The target is a SAM-dependent methyltransferase from Pseudomonadota: MKPGFSYSCLNTHAVAYGRFTQPFINELATFLSGKRVLEICAGNGYFAALLSEQGVSITPTSLFSGHDGHGERMYCPVEELDAEMAVDLHGDAHDVLLCSWPTTNNAMVRAATKWGADRDIVFIGEFTDYTKGHLGGCATDDFFANIDVISDFSSYEARLIERAIVVRWRDAAHTN

The starting design is a 63-residue minibinder: DEELARLREEALRALEEQGYEGLKEYVRRVYREYRRAEFRGEYDEERYERIFYFLQSIVERYQ

Structure prediction before any mutation:
Amino acid sequence: MKPGFSYSCLNTHAVAYGRFTQPFINELATFLSGKRVLEICAGNGYFAALLSEQGVSITPTSLFSGHDGHGERMYCPVEELDAEMAVDLHGDAHDVLLCSWPTTNNAMVRAATKWGADRDIVFIGEFTDYTKGHLGGCATDDFFANIDVISDFSSYEARLIERAIVVRWRDAAHTN
Amino acid sequence: DEELARLREEALRALEEQGYEGLKEYVRRVYREYRRAEFRGEYDEERYERIFYFLQSIVERYQ
């Protein structure tokens, strides 16, 4: 039984916004190998559990870890922190910031600002790109306006305008 | 289509009451709500895709 398969096979419903297939988890875990991962907006910890099963060192954090309530299943322990505080408290001990389907408020911008421009951010979600006429359901315009896309995870089975990507936050000295 | 008509009416109301930023906020909320339906086994990918492109066209029109 594959990691993550037991959750998908035993559940008749999705348990996370992202589509976490085994090929994608394998590709992502390879990228994250040897790195300390801080996950924000981790929700019920499903993504963190899949990555941890692959040997990834991951610290999952979330505010309001259940969707619409505390009665939802938790797949691993998740520390209850807003994204900015998670970076304040844990950021220096980590190499990669990971976020799947961030909320549509400015939490992602606040977290990324504190995270800085010198370390990778892995983003999974609907990508807002007005040059293509796309408005996504993740984060805010300010986030997408202040990142550089480094690479895509080719095995991610994107729905609509979803992307699974490595980005860098822009240093204020490099923005015009 | 009754669903699309409702969504248009709600989107235009958000635009009227809160401007373009309000329209975008409404549309983002709809996208998340429809994706969350998958947690309840109610997600219909064909229906969501139709709604997605419909709302994108409204966002573009009033940009």
């Amino acid at each position: 039984m594959k990691p993550g398969f037991s959750y998908s096979c035993l559940n008749t419903h999705a348990v996370a916004y992202g589509r976490f297939t085994q090929p994608f988890i394998n590709e992502l875990a390879t990228f994250l190998s040897g790195k300390r991962v801080l996950e924000i907006c981790a929700g019920n910890g499903y993504f963190a559990a899949l990555l941890s099963e692959q040997g990834v060192s991951i610290t999952p954090t979330s505010l309001f870890s259940g969707h619409d309530g505390h009665g939802e299943r938790m797949y691993c322990p998740v520390e209850e922190l807003d994204a900015e505080m998670a970076v304040d408290l844990h950021g220096d001990a980590h190499d990669v910031l990971l976020c799947s389907w961030p909320t549509t408020n400015n939490a992602m911008v606040r977290a990324a600002t504190k995270w800085g421009a010198d370390r990778d951010i892995v983003f999974i979600g609907e990508f807002t790109d007005y040059t293509k006429g796309h408005l996504g359901g993740c984060a805010t315009d300010d986030f997408f306006a202040n990142i550089d896309v480094i690479s895509d995870f080719s095995s991610y089975e994107a729905r609509l305008i979803e992307r699974a990507i490595v980005v860098r936050w822009r240093d204020a000295a490099h923005t015009n | 289509d009754e669903e699309l008509a409702r969504l248009r009416e709600e989107a235009l109301r958000a635009l009227e009451e809160q401007g373009y930023e309000g329209l975008k906020e409404y549309v983002r909320r709809v996208y998340r709500e429809y994706r969350r339906a998958e947690f309840r086994g109610e997600y219909d990918e064909e229906r969501y895709e139709r709604i997605f492109y419909f709302l994108q066209s409204i966002v573009e029109r009033y940009q």

The site on the target is mostly loops: V15–R19, W101–T104, G133–A139 and R159–I161. Nearby, its strands carry E126 and E162, and its helices Y130 and D141. The binder meets this surface with its second and third helices.

All structures and outcomes here are computed, not measured. Each step mutates the working design, the best binder so far, and is compared with it.

## Step 1: positions 24 and 60

Does binding survive K24Q and E60D intact?

Result: No, it is predicted to weaken. K24, on helix 2, lies against target L135 and forms a salt bridge with target D141. Glutamine keeps the L135 contact and offers neutral hydrogen bonds to target Y130 and D141. Position 60, on helix 3, only grazes target G133 with either acid, making lysine's removal the likelier cause. The starting design stays.

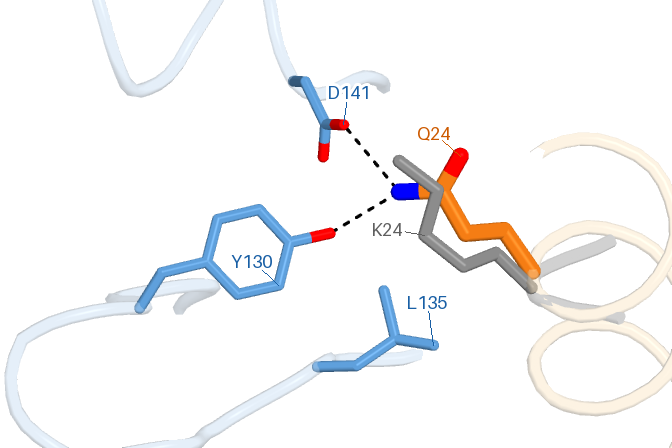
K24Q beside target Y130, L135 and D141, with the old side chain gray, the new one orange and target residues blue. Dashes in these pictures mark polar contacts in a single prediction; a bond that most other predictions lack is treated as absent in the text.

## Step 2: positions 35 and 39

Predict the direction in which R35W and F39Y shift affinity.

Result: Neither direction; affinity is likely unchanged. On helix 2, tryptophan keeps R35's packing against target Y17, W101 and R159. It gives up salt bridges to target E126 and E162, but hydrogen-bonds to E126 and removes a positive charge beside R159. Y39 keeps phenylalanine's hold on target A14–Y17 and adds hydrogen bonds. Gains and losses may cancel, and neither mutation is kept.

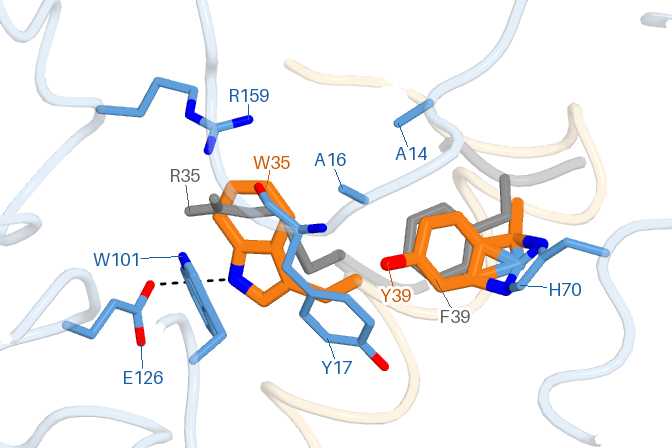
F39Y and R35W with target A14, Y17, W101, E126 and R159.

## Step 3: positions 24 and 60

Is binding diminished in the K24R, E60A variant?

Result: Yes, it is predicted to be diminished. Arginine retains the salt bridge to target D141 and adds packing on target Y130, while A60 has no lasting contact. Elsewhere, binder R28 loses its hydrogen bond to target G136. The contacts offer no clear explanation, but preserving the charge at 24 is not enough here. Both mutations are dropped.

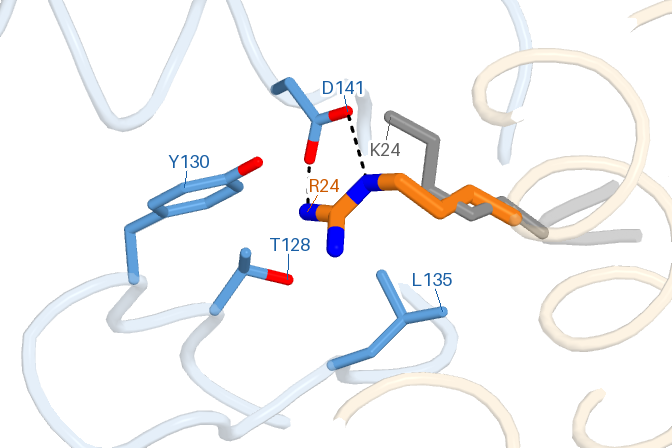
K24R near target Y130, L135 and D141.

## Step 4: positions 38 and 60

Following E38D and E60D, how does the binder compare with the working design?

Result: It is predicted to bind comparably. The shorter acid at 38, on helix 2, still pairs with target R159 and touches target A14. D60 again just brushes target G133. Its apparent harmlessness points toward K24Q as the problem in step 1. The working design stands.

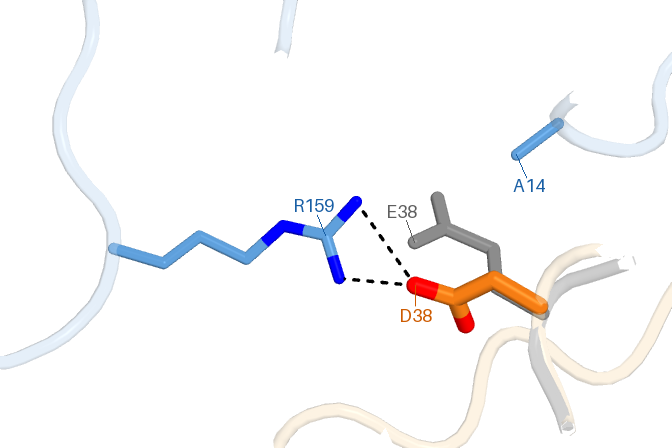
E38D with target A14 and R159.

## Step 5: positions 35 and 60

Would R35K and E60N help or hurt the interaction?

Result: Neither, really, in the prediction. Lysine still rests on target Y17 and W101 but lacks arginine's salt bridges to target E126 and E162. N60 gains a hydrogen bond to the backbone of target G133. Together with step 2, this suggests those salt bridges are replaceable when the aromatic contacts remain. Neither mutation is adopted.

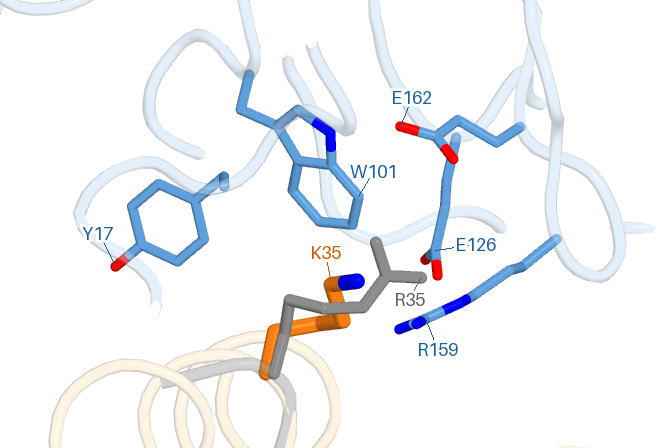
R35K among target Y17, W101, E126, R159 and E162.

## Step 6: positions 24 and 35

K24L and R35Y: keep or toss?

Result: Toss; predicted binding is far worse. No reliable bound arrangement emerges, so new contacts cannot be read. Leucine cannot pair with target D141, and tyrosine cannot form R35's salt bridges. Since an aromatic at 35 is tolerated in step 2, suspicion leans toward K24L, without isolating it.

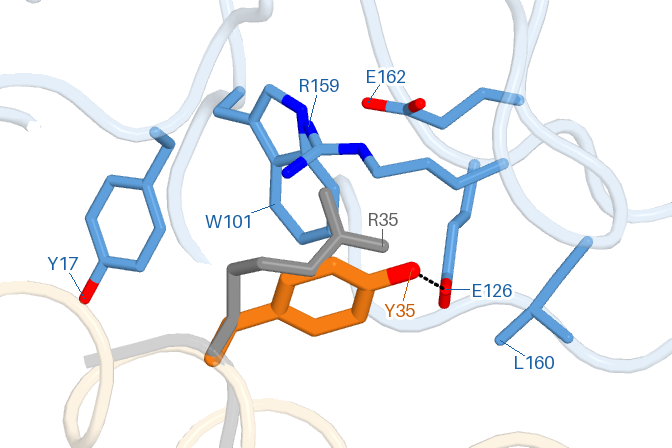
R35Y with target Y17, W101, E126, R159 and E162.

## Step 7: positions 24, 32, 35 and 52

Does binding survive K24M, R32L, R35P and F52D intact?

Result: No, it is predicted to weaken sharply, and the placement is uncertain. Methionine lacks K24's charge. Leucine's side chain cannot reproduce the hydrogen bonds from R32, on helix 2, to the backbone of target W101, P102 and G137. Proline tends to break helices, and aspartate replaces the helix 3 ring covering target L160 and I161. Any could contribute, and all are discarded.

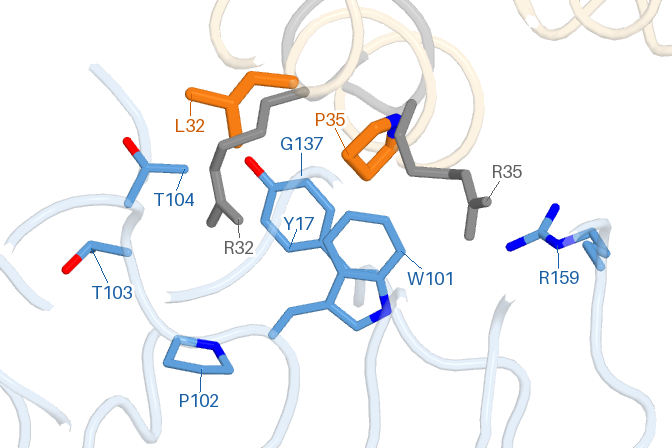
R35P and R32L, with the variant laid onto the earlier design's pose, near target Y17, W101, P102 and G137.

## Step 8: positions 36, 39, 48 and 53

Predict the direction in which R36H, F39Y, Y48M and Y53E shift affinity.

Result: Downward; affinity likely drops. On helix 2, H36 loses arginine's hydrogen bond to target Y17, though Y39 bonds to that residue's backbone. On helix 3, M48 still touches target L160 but loses tyrosine's hydrogen bond to target E126, and E53 gives up Y53's packing on L160. These losses plausibly add up. Nothing carries forward.

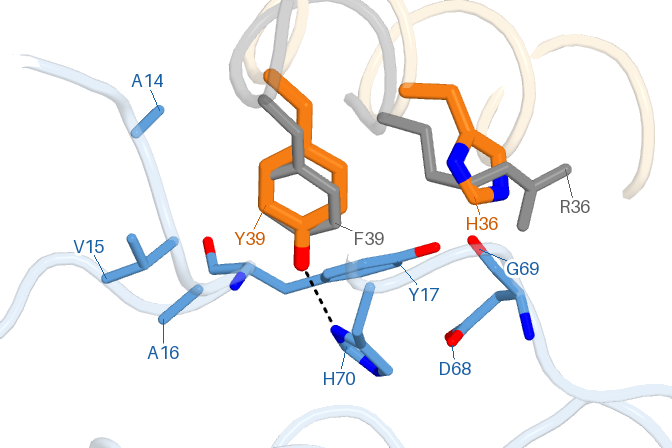
F39Y and R36H beside target A14–Y17 and D68–H70.

## Step 9: positions 28 and 52

Is binding diminished in the R28F, F52M variant?

Result: Yes, greatly, according to the prediction. R28, on helix 2, packs against target T104, L135 and G137, hydrogen-bonds to the G136 backbone and pairs with D141. Phenylalanine can do neither polar job. The binder adopts another pose, with F28 against target R73 and Y75 and M52 against target F5. Either mutation could be responsible, and neither stays.

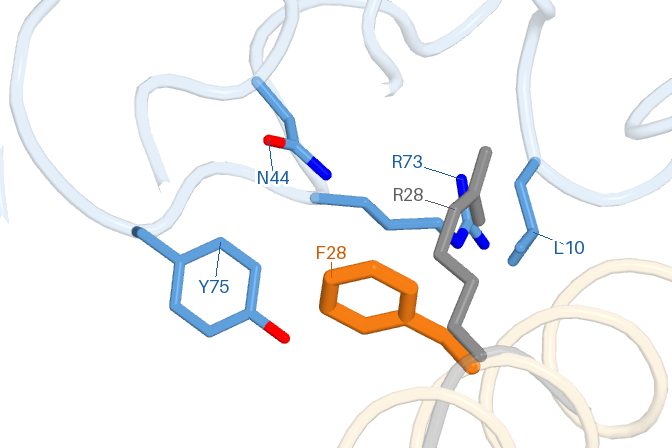
R28F, with the old binder laid onto the new pose, near target R73 and Y75.

## Step 10: positions 31 and 52

Following Y31D and F52R, how does the binder compare with the working design?

Result: It is predicted to bind far worse. Y31, on helix 2, lies over target G136 and G137. Aspartate hydrogen-bonds to G137 but brings negative charge near target E126. R52 pairs with E126 and bonds to the target L135 backbone, yet loses target I161. The new polar contacts apparently cannot repay the loss of two rings, so both mutations go.

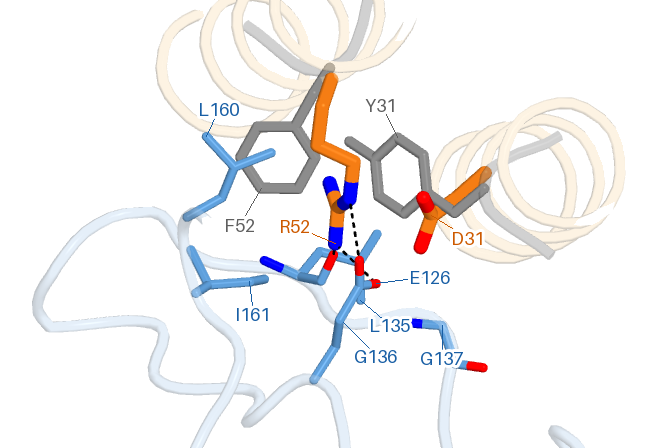
F52R and Y31D with target E126, L135–G137, L160 and I161.

## Step 11: positions 32 and 60

Would R32I and E60P help or hurt the interaction?

Result: Hurt, and badly, in the prediction. I32 touches target T104 but loses arginine's hydrogen bonds to the target backbone at W101, P102 and G137. This exposed backbone probably needs a polar partner. Proline may also disturb helix 3, so the blame cannot be assigned. The working design is unchanged.

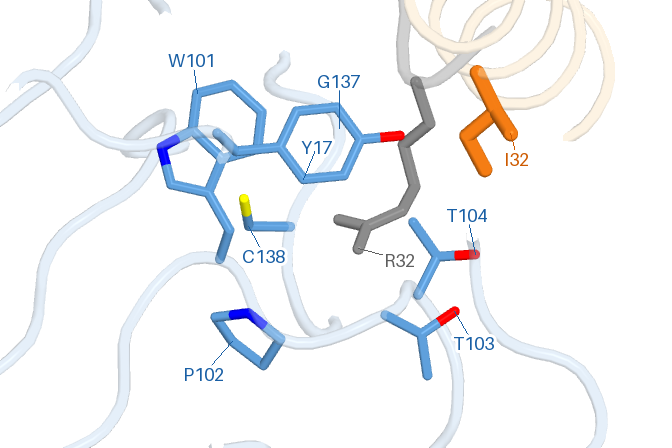
R32I beside target W101–T104 and G137.

## Step 12: positions 28, 38, 39 and 43

R28V, E38I, F39A and Y43W: keep or toss?

Result: Toss; predicted binding worsens greatly. V28 still touches target L135 and G137 but loses arginine's hydrogen bond and salt bridge. I38 loses the pairing with target R159, A39 only skims the target loop around A16, and W43, in a binder loop, makes no lasting contact. As in step 9, a nonpolar residue at 28 accompanies a large decline, though again not alone.

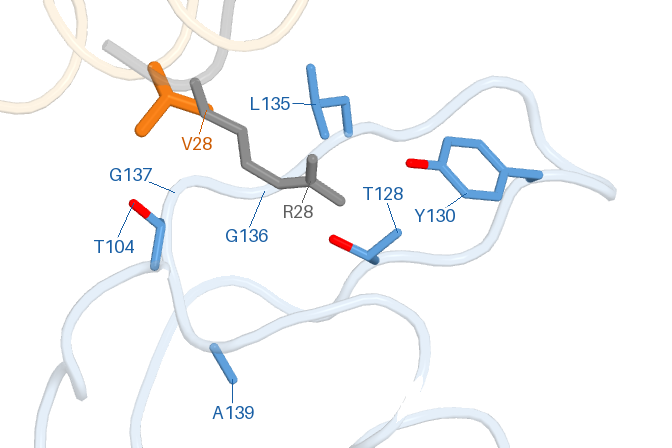
R28V near target T104 and L135–G137.

## Step 13: positions 32 and 39

Does binding survive R32H and F39V intact?

Result: Yes, and it is predicted to improve. Histidine keeps the hydrogen bond to the target G137 backbone, loses those to W101 and P102, and packs against target Y17, W101 and T104. A compact polar ring may suit this mix of aromatics and backbone. V39 touches only target A16, so broad coverage there seems dispensable. Both mutations enter the working design.

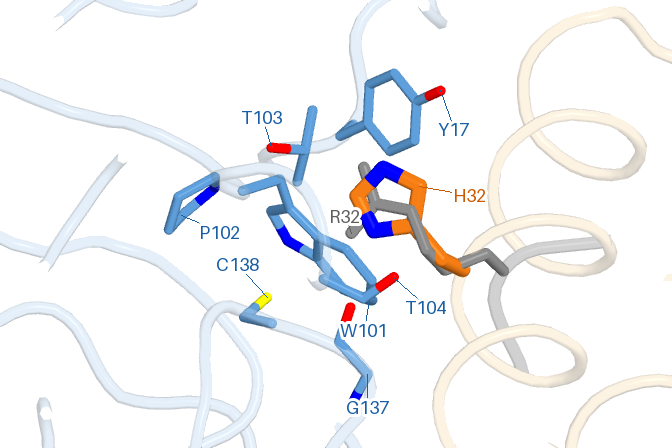
R32H among target Y17, W101, T104 and G137.

## Step 14: positions 28, 29, 31 and 60

Predict the direction in which R28Q, R29Q, Y31F and E60N shift affinity.

Result: Upward; affinity likely rises. Q28 gives up the salt bridge to target D141 but hydrogen-bonds to the target backbone at G136 and A139, suggesting that hydrogen bonding matters more here than charge. F31 keeps a ring on target G137, N60 bonds to the target G133 backbone, and position 29 still only grazes target T104. All four carry forward and share the credit.

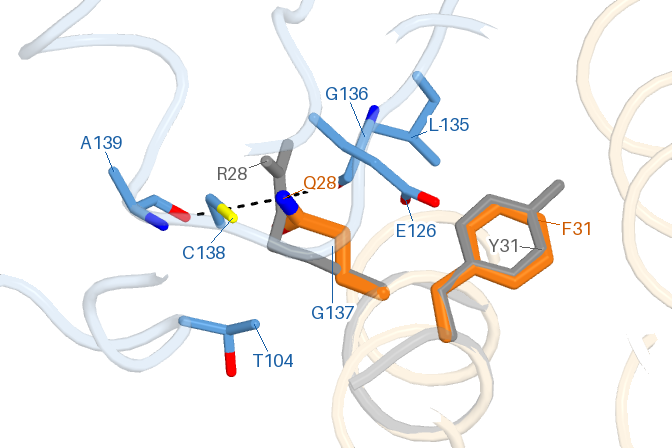
R28Q and Y31F with target T104 and L135–A139.

## Step 15: positions 28, 31, 39 and 63

Is binding diminished in the Q28R, F31L, V39F, Q63R variant?

Result: No, it is predicted to be about the same. R28 trades glutamine's backbone hydrogen bonds for the salt bridge to target D141, and L31 rests on target G136. F39 again covers target A14–Y17, while R63, at the binder's C-terminus, reaches target Y130. The added contacts bring no net gain, and the working design stays.

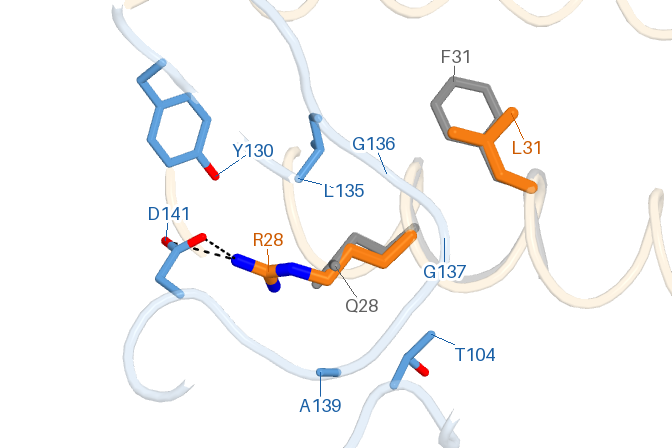
Q28R and F31L near target T104, L135–G137 and D141.

## Step 16: positions 28, 31, 32 and 38

Following Q28R, F31L, H32N and E38A, how does the binder compare with the working design?

Result: It is predicted to bind comparably. R28 again pairs with target D141, and L31 covers target G136 and G137. N32 loses packing on target W101 but bonds to the backbone of target P102 and G137, supporting a need for hydrogen bonding at 32. Position 38 has little contact before or after. None is retained.

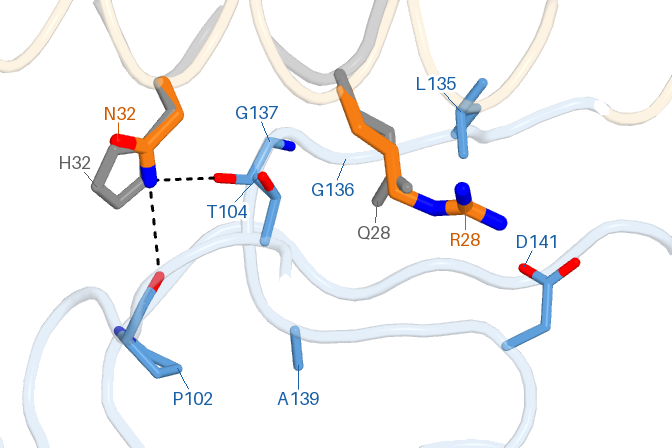
Q28R and H32N with target P102, T104, G137 and D141.

## Step 17: positions 56 and 57

Would Q56N and S57A help or hurt the interaction?

Result: Neither is predicted. On helix 3, the shorter amide at 56 loses target H134 but still packs on target L135 and hydrogen-bonds to its backbone, which appears sufficient. Position 57 makes no sustained contact either way. The working design stands.

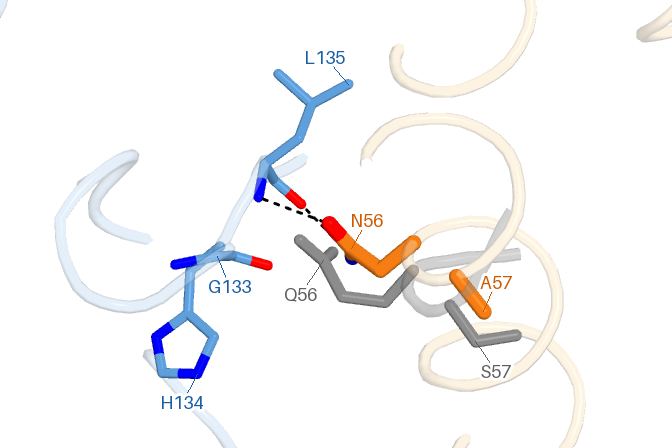
Q56N and S57A near target G133, H134 and L135.

## Step 18: positions 34 and 38

Y34A and E38L: keep or toss?

Result: Keep; predicted binding improves. E38 by now only brushes target A16, whereas leucine packs against target R159, whose long side chain offers nonpolar surface. Position 34, also on helix 2, has no lasting target contact, so any effect of alanine is probably indirect. Binder H32 and R36 also regain packing on target Y17. The two mutations' contributions are not separated.

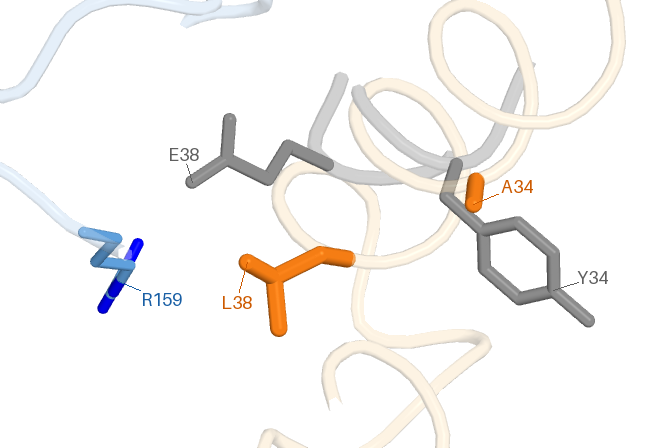
E38L and Y34A, with the old binder laid onto the new pose, near target R159.

## What the target wants

The best design comes from step 18 and carries R28Q, R29Q, Y31F, R32H, Y34A, E38L, F39V and E60N. It is predicted to bind far better than the start, with a confidently modelled interface.

Its sequence is: DEELARLREEALRALEEQGYEGLKEYVQQVFHEARRALVRGEYDEERYERIFYFLQSIVNRYQ

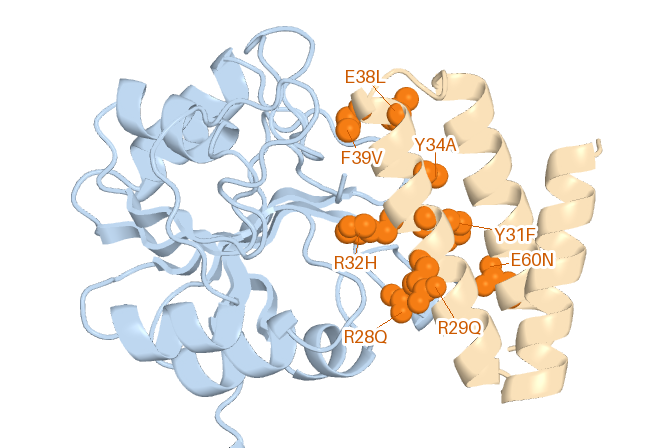
The final complex, with the target pale blue, the binder pale orange and side chains that differ from the start as orange spheres.

Every step changes several residues, so these preferences are inferences. On helix 2, the predictions favor lysine at 24 beside target D141, and hydrogen-bond donors facing the target's loops: glutamine or arginine at 28, and histidine at 32, with asparagine tolerated. Position 31 suits a ring or leucine over target G136 and G137. Position 35 needs a side chain that reaches target Y17 and W101. Leucine at 38 fits against target R159, and valine suffices at 39.

On helix 3, the predictions favor keeping Y48, F52 and Y53 around target L160, with amides at 56 and 60 meeting the target backbone at L135 and G133.

They disfavor replacing K24, putting nonpolar side chains at 28 or 32, adding charge at 31 or 52, and placing proline in either helix. Overall, they favor nonpolar packing combined with hydrogen bonds to the target's loop backbone over extra salt bridges.